Q: What is the target, and where does the binder sit?

A: It is a 5-oxoprolinase from Sphingobacterium, possibly just one domain. The site is largely helical, bordered by strands and loops. Every structure and binding outcome here is computed, with nothing measured.

Q: The target sequence is: MQTPHELYQHLVQNFHHYSIKELVNLNNDLVRNASWGTQKAAFRTAVLNSLARKGVNLSRIISHDDGFTTVQLVAVELGEDNTLIPLAC

The starting design, an 81-residue minibinder, is: SNAFRFSLTLLVADARNALRLVRKKKFAGHPEMRRLRREFYEALRAVKREGTRENMERLFNIAARVSEFVDRLLAEERARQ

The predicted pose of the binder on its target:
Amino acid sequence: MQTPHELYQHLVQNFHHYSIKELVNLNNDLVRNASWGTQKAAFRTAVLNSLARKGVNLSRIISHDDGFTTVQLVAVELGEDNTLIPLAC
Amino acid sequence: SNAFRFSLTLLVADARNALRLVRKKKFAGHPEMRRLRREFYEALRAVKREGTRENMERLFNIAARVSEFVDRLLAEERARQ
């Protein structure tokens, strides 16, 4: 049985071969598709990590409020300066 | 590595947000949620005390389980409406 961490590591390895556009599409599929099941958290974390490792700026979907970091589960588009822009909720 | 620590930070943030939503939705009494919450904070304290690879992997796994369980609870609530 594969743990979330083991899945995450496998995905990050495979995502080295994905383009930024493909990873953005994967994030958006995750957000929009309820059928991803029990591994969604590890999968999305791997997508976001892989985007960050490719130089994509995640600052627009990460917020710091009252000492808490939060990460928005939202669809995005790639904007200027290689920054993920959240699409309106 | 720094990459793993970044991912762990994101996942922990997701789990804390999920636990905040449970409190707002009054699901805090769910037995599995109480167990996951306890395990999550125990794992978080262990990493803060000693940031070994083993402790960080354990925290990653429990944080993922918290987020996934809360997503399931919210989906079930929507289906009942």

How do they meet?

A: Through binder helices 1 and 3. Each trial alters the best design so far, the incumbent, and is compared with it.

Q: What does E68V do?

A: Binder Glu68, on helix 3, rests against target Thr38 and Gln39. The swap underperforms in silico. Valine keeps only Thr38, and an uncharged side chain may be a poor match for this polar loop.

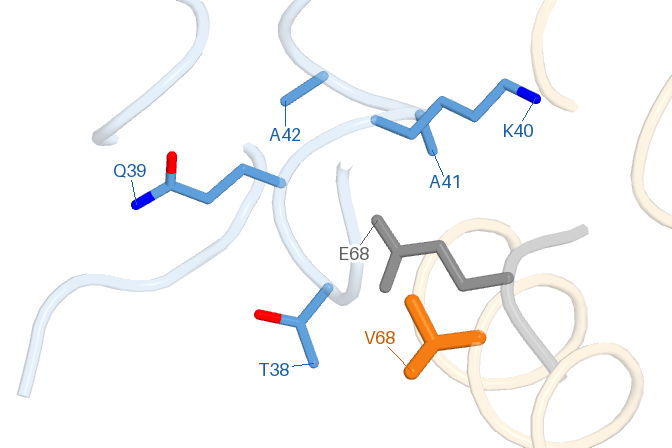
E68V beside target Thr38 to Ala42, with the old side chain gray, the new one orange and target residues blue. Each close-up shows one of several predicted models, with close polar atoms joined by dashes; the description keeps to bonds found in a majority of the models.

Q: And D14M/S67V?

A: Binder Asp14, on helix 1, forms a salt bridge with target Arg44, while Ser67, on helix 3, grazes target Ala41. The pair scores far above the start and becomes the incumbent. Met14 reaches target Leu73, Val67 settles against Ala41, and binder Glu68 now hydrogen-bonds to the backbone of target Gln39, Lys40 and Ala41. These gains seem to outweigh the lost salt bridge, though neither swap can be credited alone.

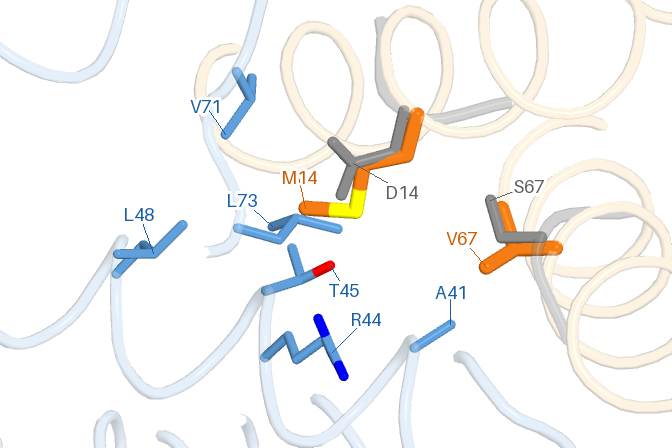
D14M/S67V with target Ala41, Arg44, Val71 and Leu73.

Q: What about F6L?

A: Binder Phe6, on helix 1, lies against target Asn49, Ala52, Leu58 and Ile62. This one underperforms badly in silico. Leucine only brushes Asn49 and Ala52, and binder Leu10 loses target Leu48 and Ile62. The ring probably spans a hydrophobic patch that leucine cannot fill.

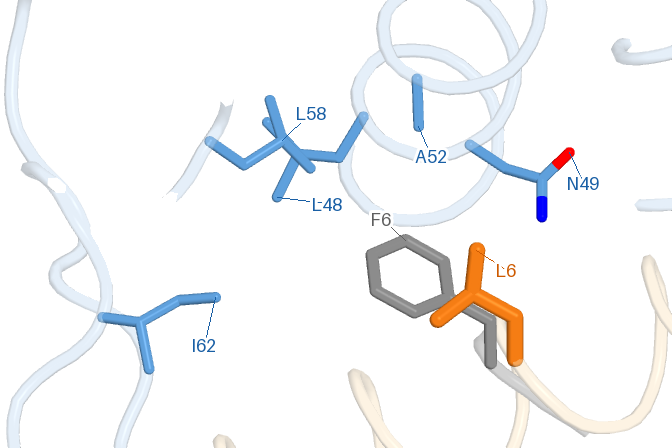
F6L near target Asn49, Ala52, Leu58 and Ile62.

Q: How does E68Q fare?

A: Binder Glu68 holds the backbone of target Gln39 to Ala41. The variant scores far below the incumbent. Glutamine bonds to the backbone of target Thr38 instead. A target helix begins around Lys40, and the exposed backbone NH groups at a helix start typically favor a negative charge, which may be what is missing.

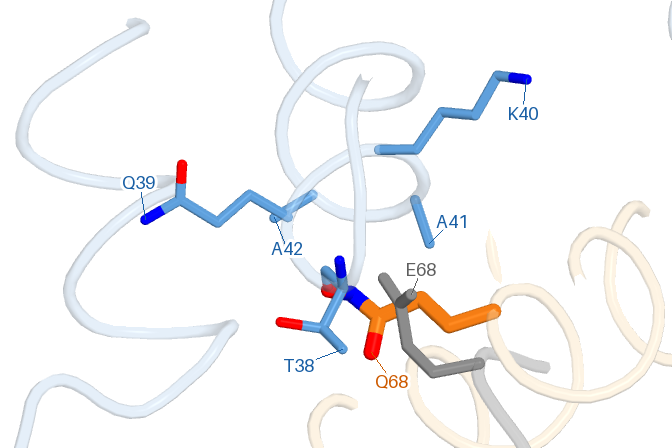
E68Q alongside target Thr38 to Ala42.

Q: What happens with L10F/E57L/A64P?

A: Binder Leu10 contacts target Leu48, Ile62 and Val71; on helix 3, Glu57 meets target His5 and Ala64 meets Pro4. Together the swaps score far below the incumbent. No reliable binding arrangement emerges. Proline could disrupt helix 3, but the three effects cannot be separated.

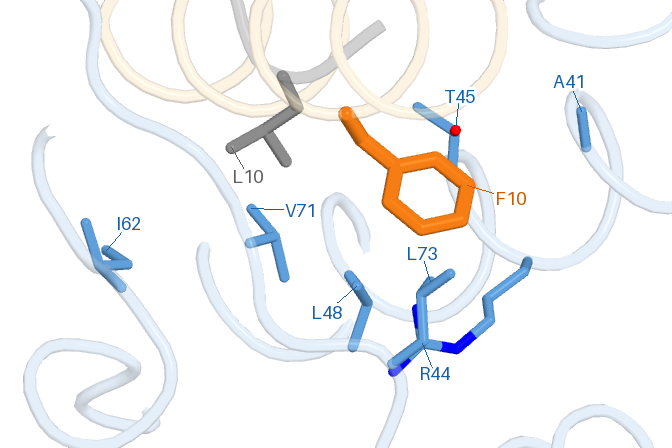
L10F among target Leu48, Ile62 and Val71.

Q: And F6N/L10F/V67I?

A: Binder Phe6 and Leu10 cover the target patch around Leu48, Leu58 and Ile62, and Val67 touches target Ala41. In silico, the combination underperforms by a wide margin. The binder's placement is uncertain. Putting polar asparagine on a hydrophobic surface is one plausible cause, though both other swaps also add bulk.

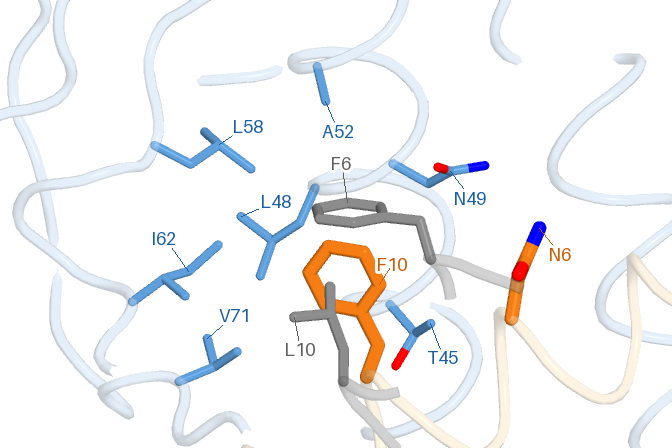
L10F and F6N with target Leu48, Ala52, Leu58 and Ile62.

Q: What does E68D do?

A: Binder Glu68 still bonds to the backbone of target Gln39 to Ala41. The swap outperforms in silico and is carried forward. Asp68 keeps the Lys40 and Ala41 bonds, and binder Met14 adds target Val71. Aspartate likely caps the target helix with the same charge and less flexibility to give up.

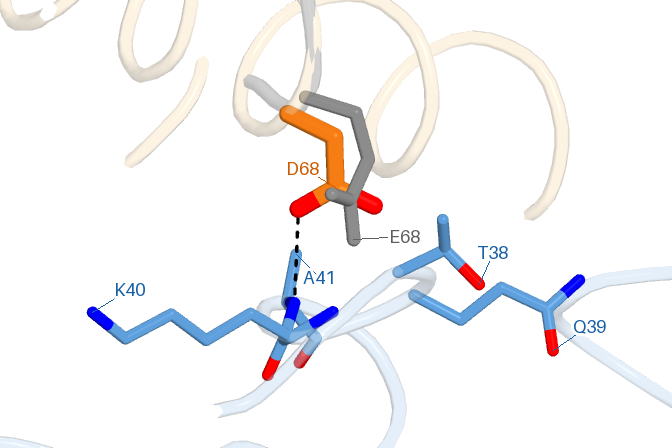
E68D next to target Gln39, Lys40 and Ala41.

Q: What about A3S/H30R/R53E?

A: Binder Ala3, on helix 1, makes a backbone hydrogen bond with target Asn49. Binder His30, in a loop, has no lasting contact, and Arg53, on helix 3, skims target His5 and Gln9. The trio scores above the incumbent and replaces it. Ser3 keeps the backbone bond and adds a side-chain bond to Asn49, while Arg30 and Glu53 stay clear of the target. That bond may explain the gain, but charge effects from the other swaps remain possible.

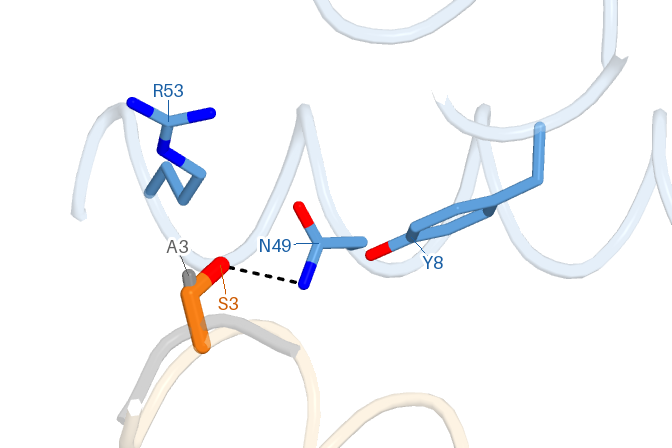
A3S with target Tyr8, Asn49 and Arg53.

Q: How does L11E/A64L/D68S fare?

A: Binder Leu11, on helix 1, lightly meets target Ala41 and Thr45, Ala64 touches Pro4, and Asp68 holds the backbone of Gln39 to Ala41. The result falls far below the incumbent's score. The prediction finds no dependable complex. A lost capping charge, crowding at Pro4 or a partly buried glutamate could each contribute.

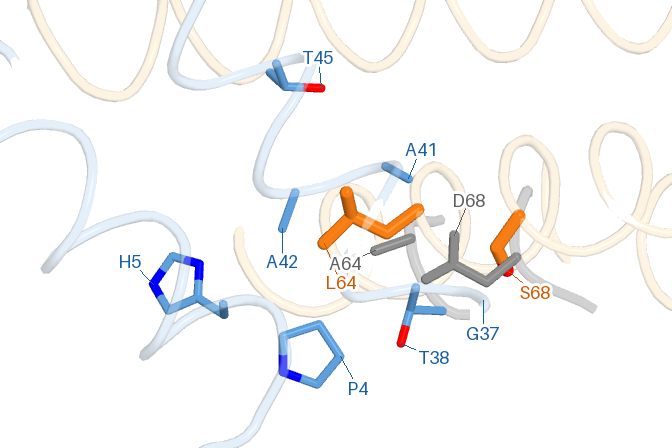
D68S and A64L near target Pro4, Thr38 and Ala41.

Q: And S3A/F60W?

A: Binder Ser3 bonds to target Asn49, and Phe60, on helix 3, nestles among target Pro4, His5, Tyr8 and Thr45. The pair underperforms heavily in silico. Ala3 loses its Asn49 bonds, and although Trp60 keeps the same neighbors, binder Phe4 and Ser7 lose their contact and bond, respectively, with Tyr8. The larger ring may displace helix 1, but the serine's removal clouds that reading.

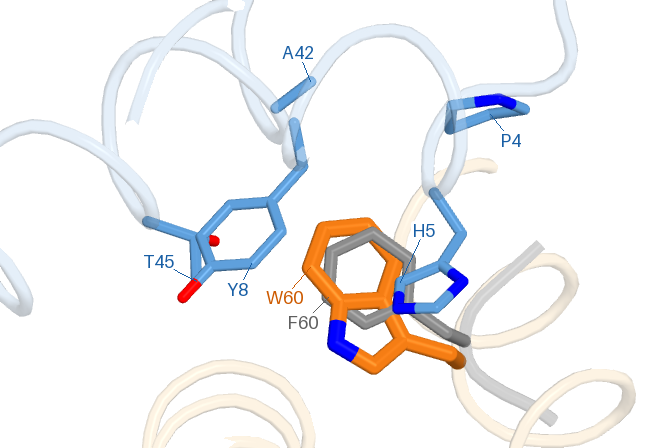
F60W among target Pro4, His5, Tyr8 and Thr45.

Q: What happens with L10A/R16E?

A: Binder Leu10 sits against target Leu48, Ile62 and Val71, while Arg16, also on helix 1, has no persistent partner. The design scores about level with the incumbent, which stays. Ala10 just grazes Val71, and Glu16 makes no lasting contact. The contacts do not explain why losing so much packing costs so little.

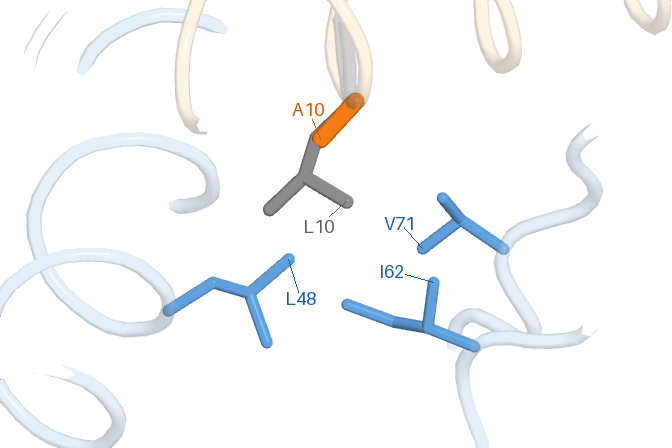
L10A facing target Leu48, Ile62 and Val71.

Q: What about F6M/S7Q/L10F?

A: Binder Phe6 and Leu10 occupy the hydrophobic patch, and Ser7, between them, hydrogen-bonds to target Tyr8 and Asn49. This set scores far below the incumbent. Met6 loses its hold, Phe10 spreads toward target Asn49 and Leu58, and Gln7 bonds only to Tyr8. Binder Ser3 also releases Asn49, suggesting that helix 1 has shifted.

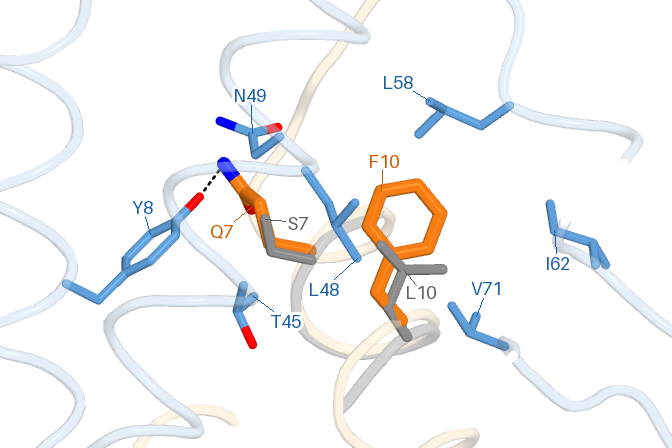
L10F and S7Q with target Tyr8, Leu48, Asn49 and Leu58.

Q: And S7Y alone?

A: Binder Ser7 links target Tyr8 and Asn49. The swap underperforms sharply in silico. Tyrosine lies against target Thr45, Leu48 and Asn49 without either hydrogen bond, while binder Ser3 loses Asn49 and Phe6 loses Ala52. The space seems too tight for a ring, so the helix is probably pushed away.

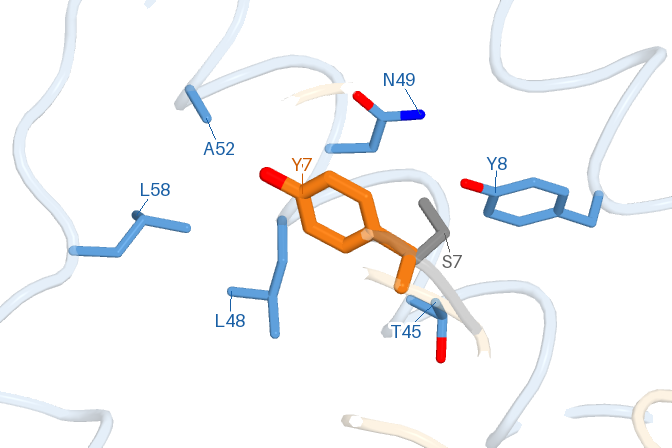
S7Y beside target Tyr8, Thr45, Leu48 and Asn49.

Q: How does F60L/N61V fare?

A: Binder Phe60 touches target Pro4, His5, Tyr8 and Thr45; Asn61 touches Pro4 and bonds to the His5 backbone. The pair lands far below the incumbent in score. Both new residues reach only Pro4. Aromatic packing and a hydrogen bond vanish together, and either loss could matter.

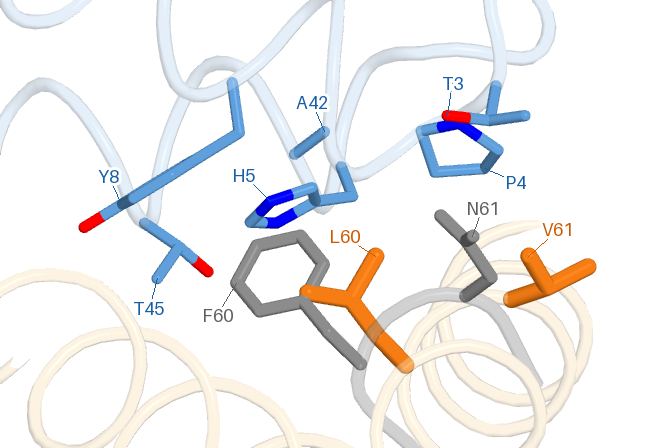
F60L/N61V near target Pro4, His5, Tyr8 and Thr45.

Q: What does S7R/E57H do?

A: Binder Ser7 bonds to target Tyr8 and Asn49, and Glu57 leans on target His5. In silico, the variant greatly underperforms. No trustworthy placement is found. Arginine may crowd position 7, as tyrosine appears to, though the histidine's share is unknown.

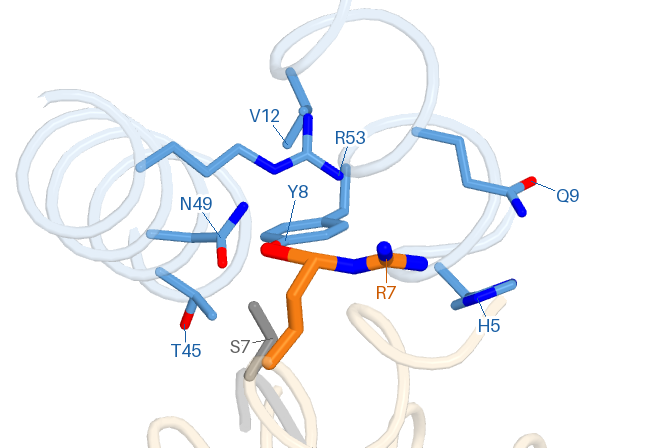
S7R with target Tyr8, Thr45 and Asn49.

Q: And D68Q?

A: Binder Asp68 bonds to the backbone of target Gln39, Lys40 and Ala41. The swap scores below the incumbent. Glutamine still bonds to the backbone, at Thr38, Lys40 and Ala41, so hydrogen bonding alone seems insufficient. As with the earlier valine and glutamine, the missing negative charge is a likely reason.

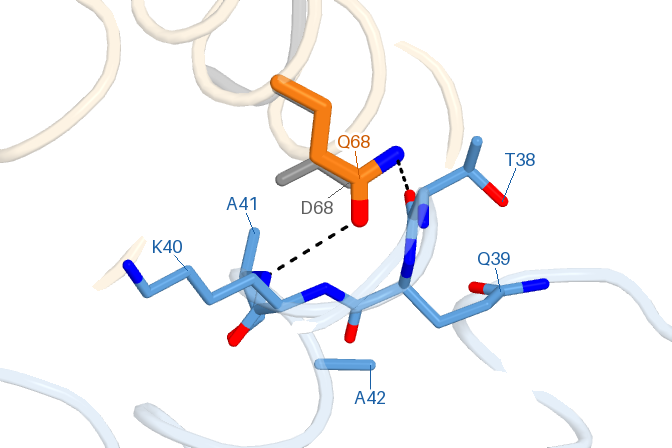
D68Q alongside target Thr38 to Ala42.

Q: What about S7Q/M14Y?

A: Binder Ser7 bridges target Tyr8 and Asn49, and Met14 rests on target Val71 and Leu73. The pair underperforms in silico by a large margin. Tyr14 keeps those contacts and adds a bond to target Arg44, but Gln7 makes neither of serine's bonds, and binder Ser3 loses Asn49. The resemblance to S7Y points toward crowding at position 7, without clearing Tyr14.

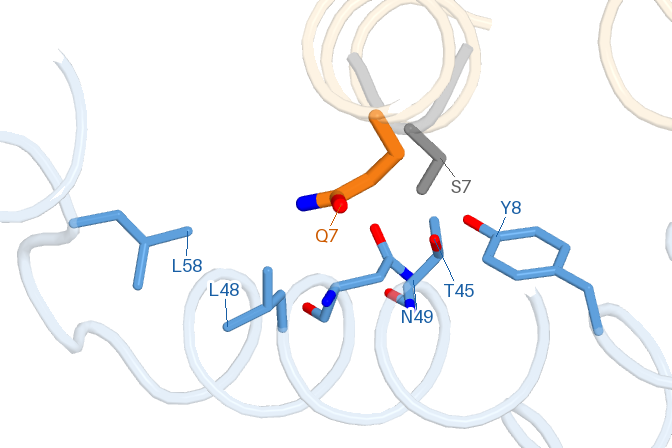
S7Q near target Tyr8, Thr45, Leu48 and Asn49.

Q: Which design is best overall?

A: The one carrying A3S/D14M/H30R/R53E/S67V/E68D, which scores far above the start and has a confidently predicted interface.

Its sequence is: SNSFRFSLTLLVAMARNALRLVRKKKFAGRPEMRRLRREFYEALRAVKREGTEENMERLFNIAARVVDFVDRLLAEERARQ

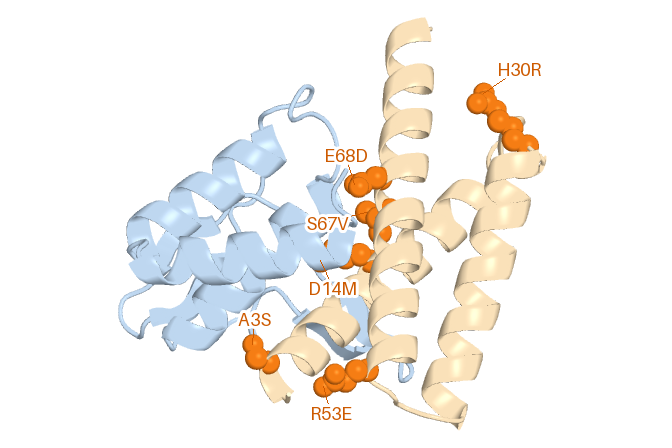
The final complex, with the target pale blue, the binder pale orange and side chains that differ from the start as orange spheres.

Q: What does this target want from a binder?

A: On binder helix 1, the predictions favor phenylalanine at position 6, against target Ala52, Leu58 and Ile62, and small hydroxyl side chains at 3 and 7, bonding to target Asn49 and, from 7, Tyr8. Methionine at 14, on target Val71 and Leu73, is favored together with valine at 67, on Ala41. Position 10 appears to tolerate shrinking, at least alongside R16E.

On helix 3, they favor an acid at 68, preferably aspartate, facing the backbone of target Gln39 to Ala41, with binder Asp71 forming a salt bridge to target Lys40. They also favor keeping binder Phe60, Asn61 and Ala64 around target Pro4, although the evidence comes from combined swaps.

The clearest things to avoid, by these predictions, are bulk at position 7, loss of the ring at 6 and a neutral side chain at 68.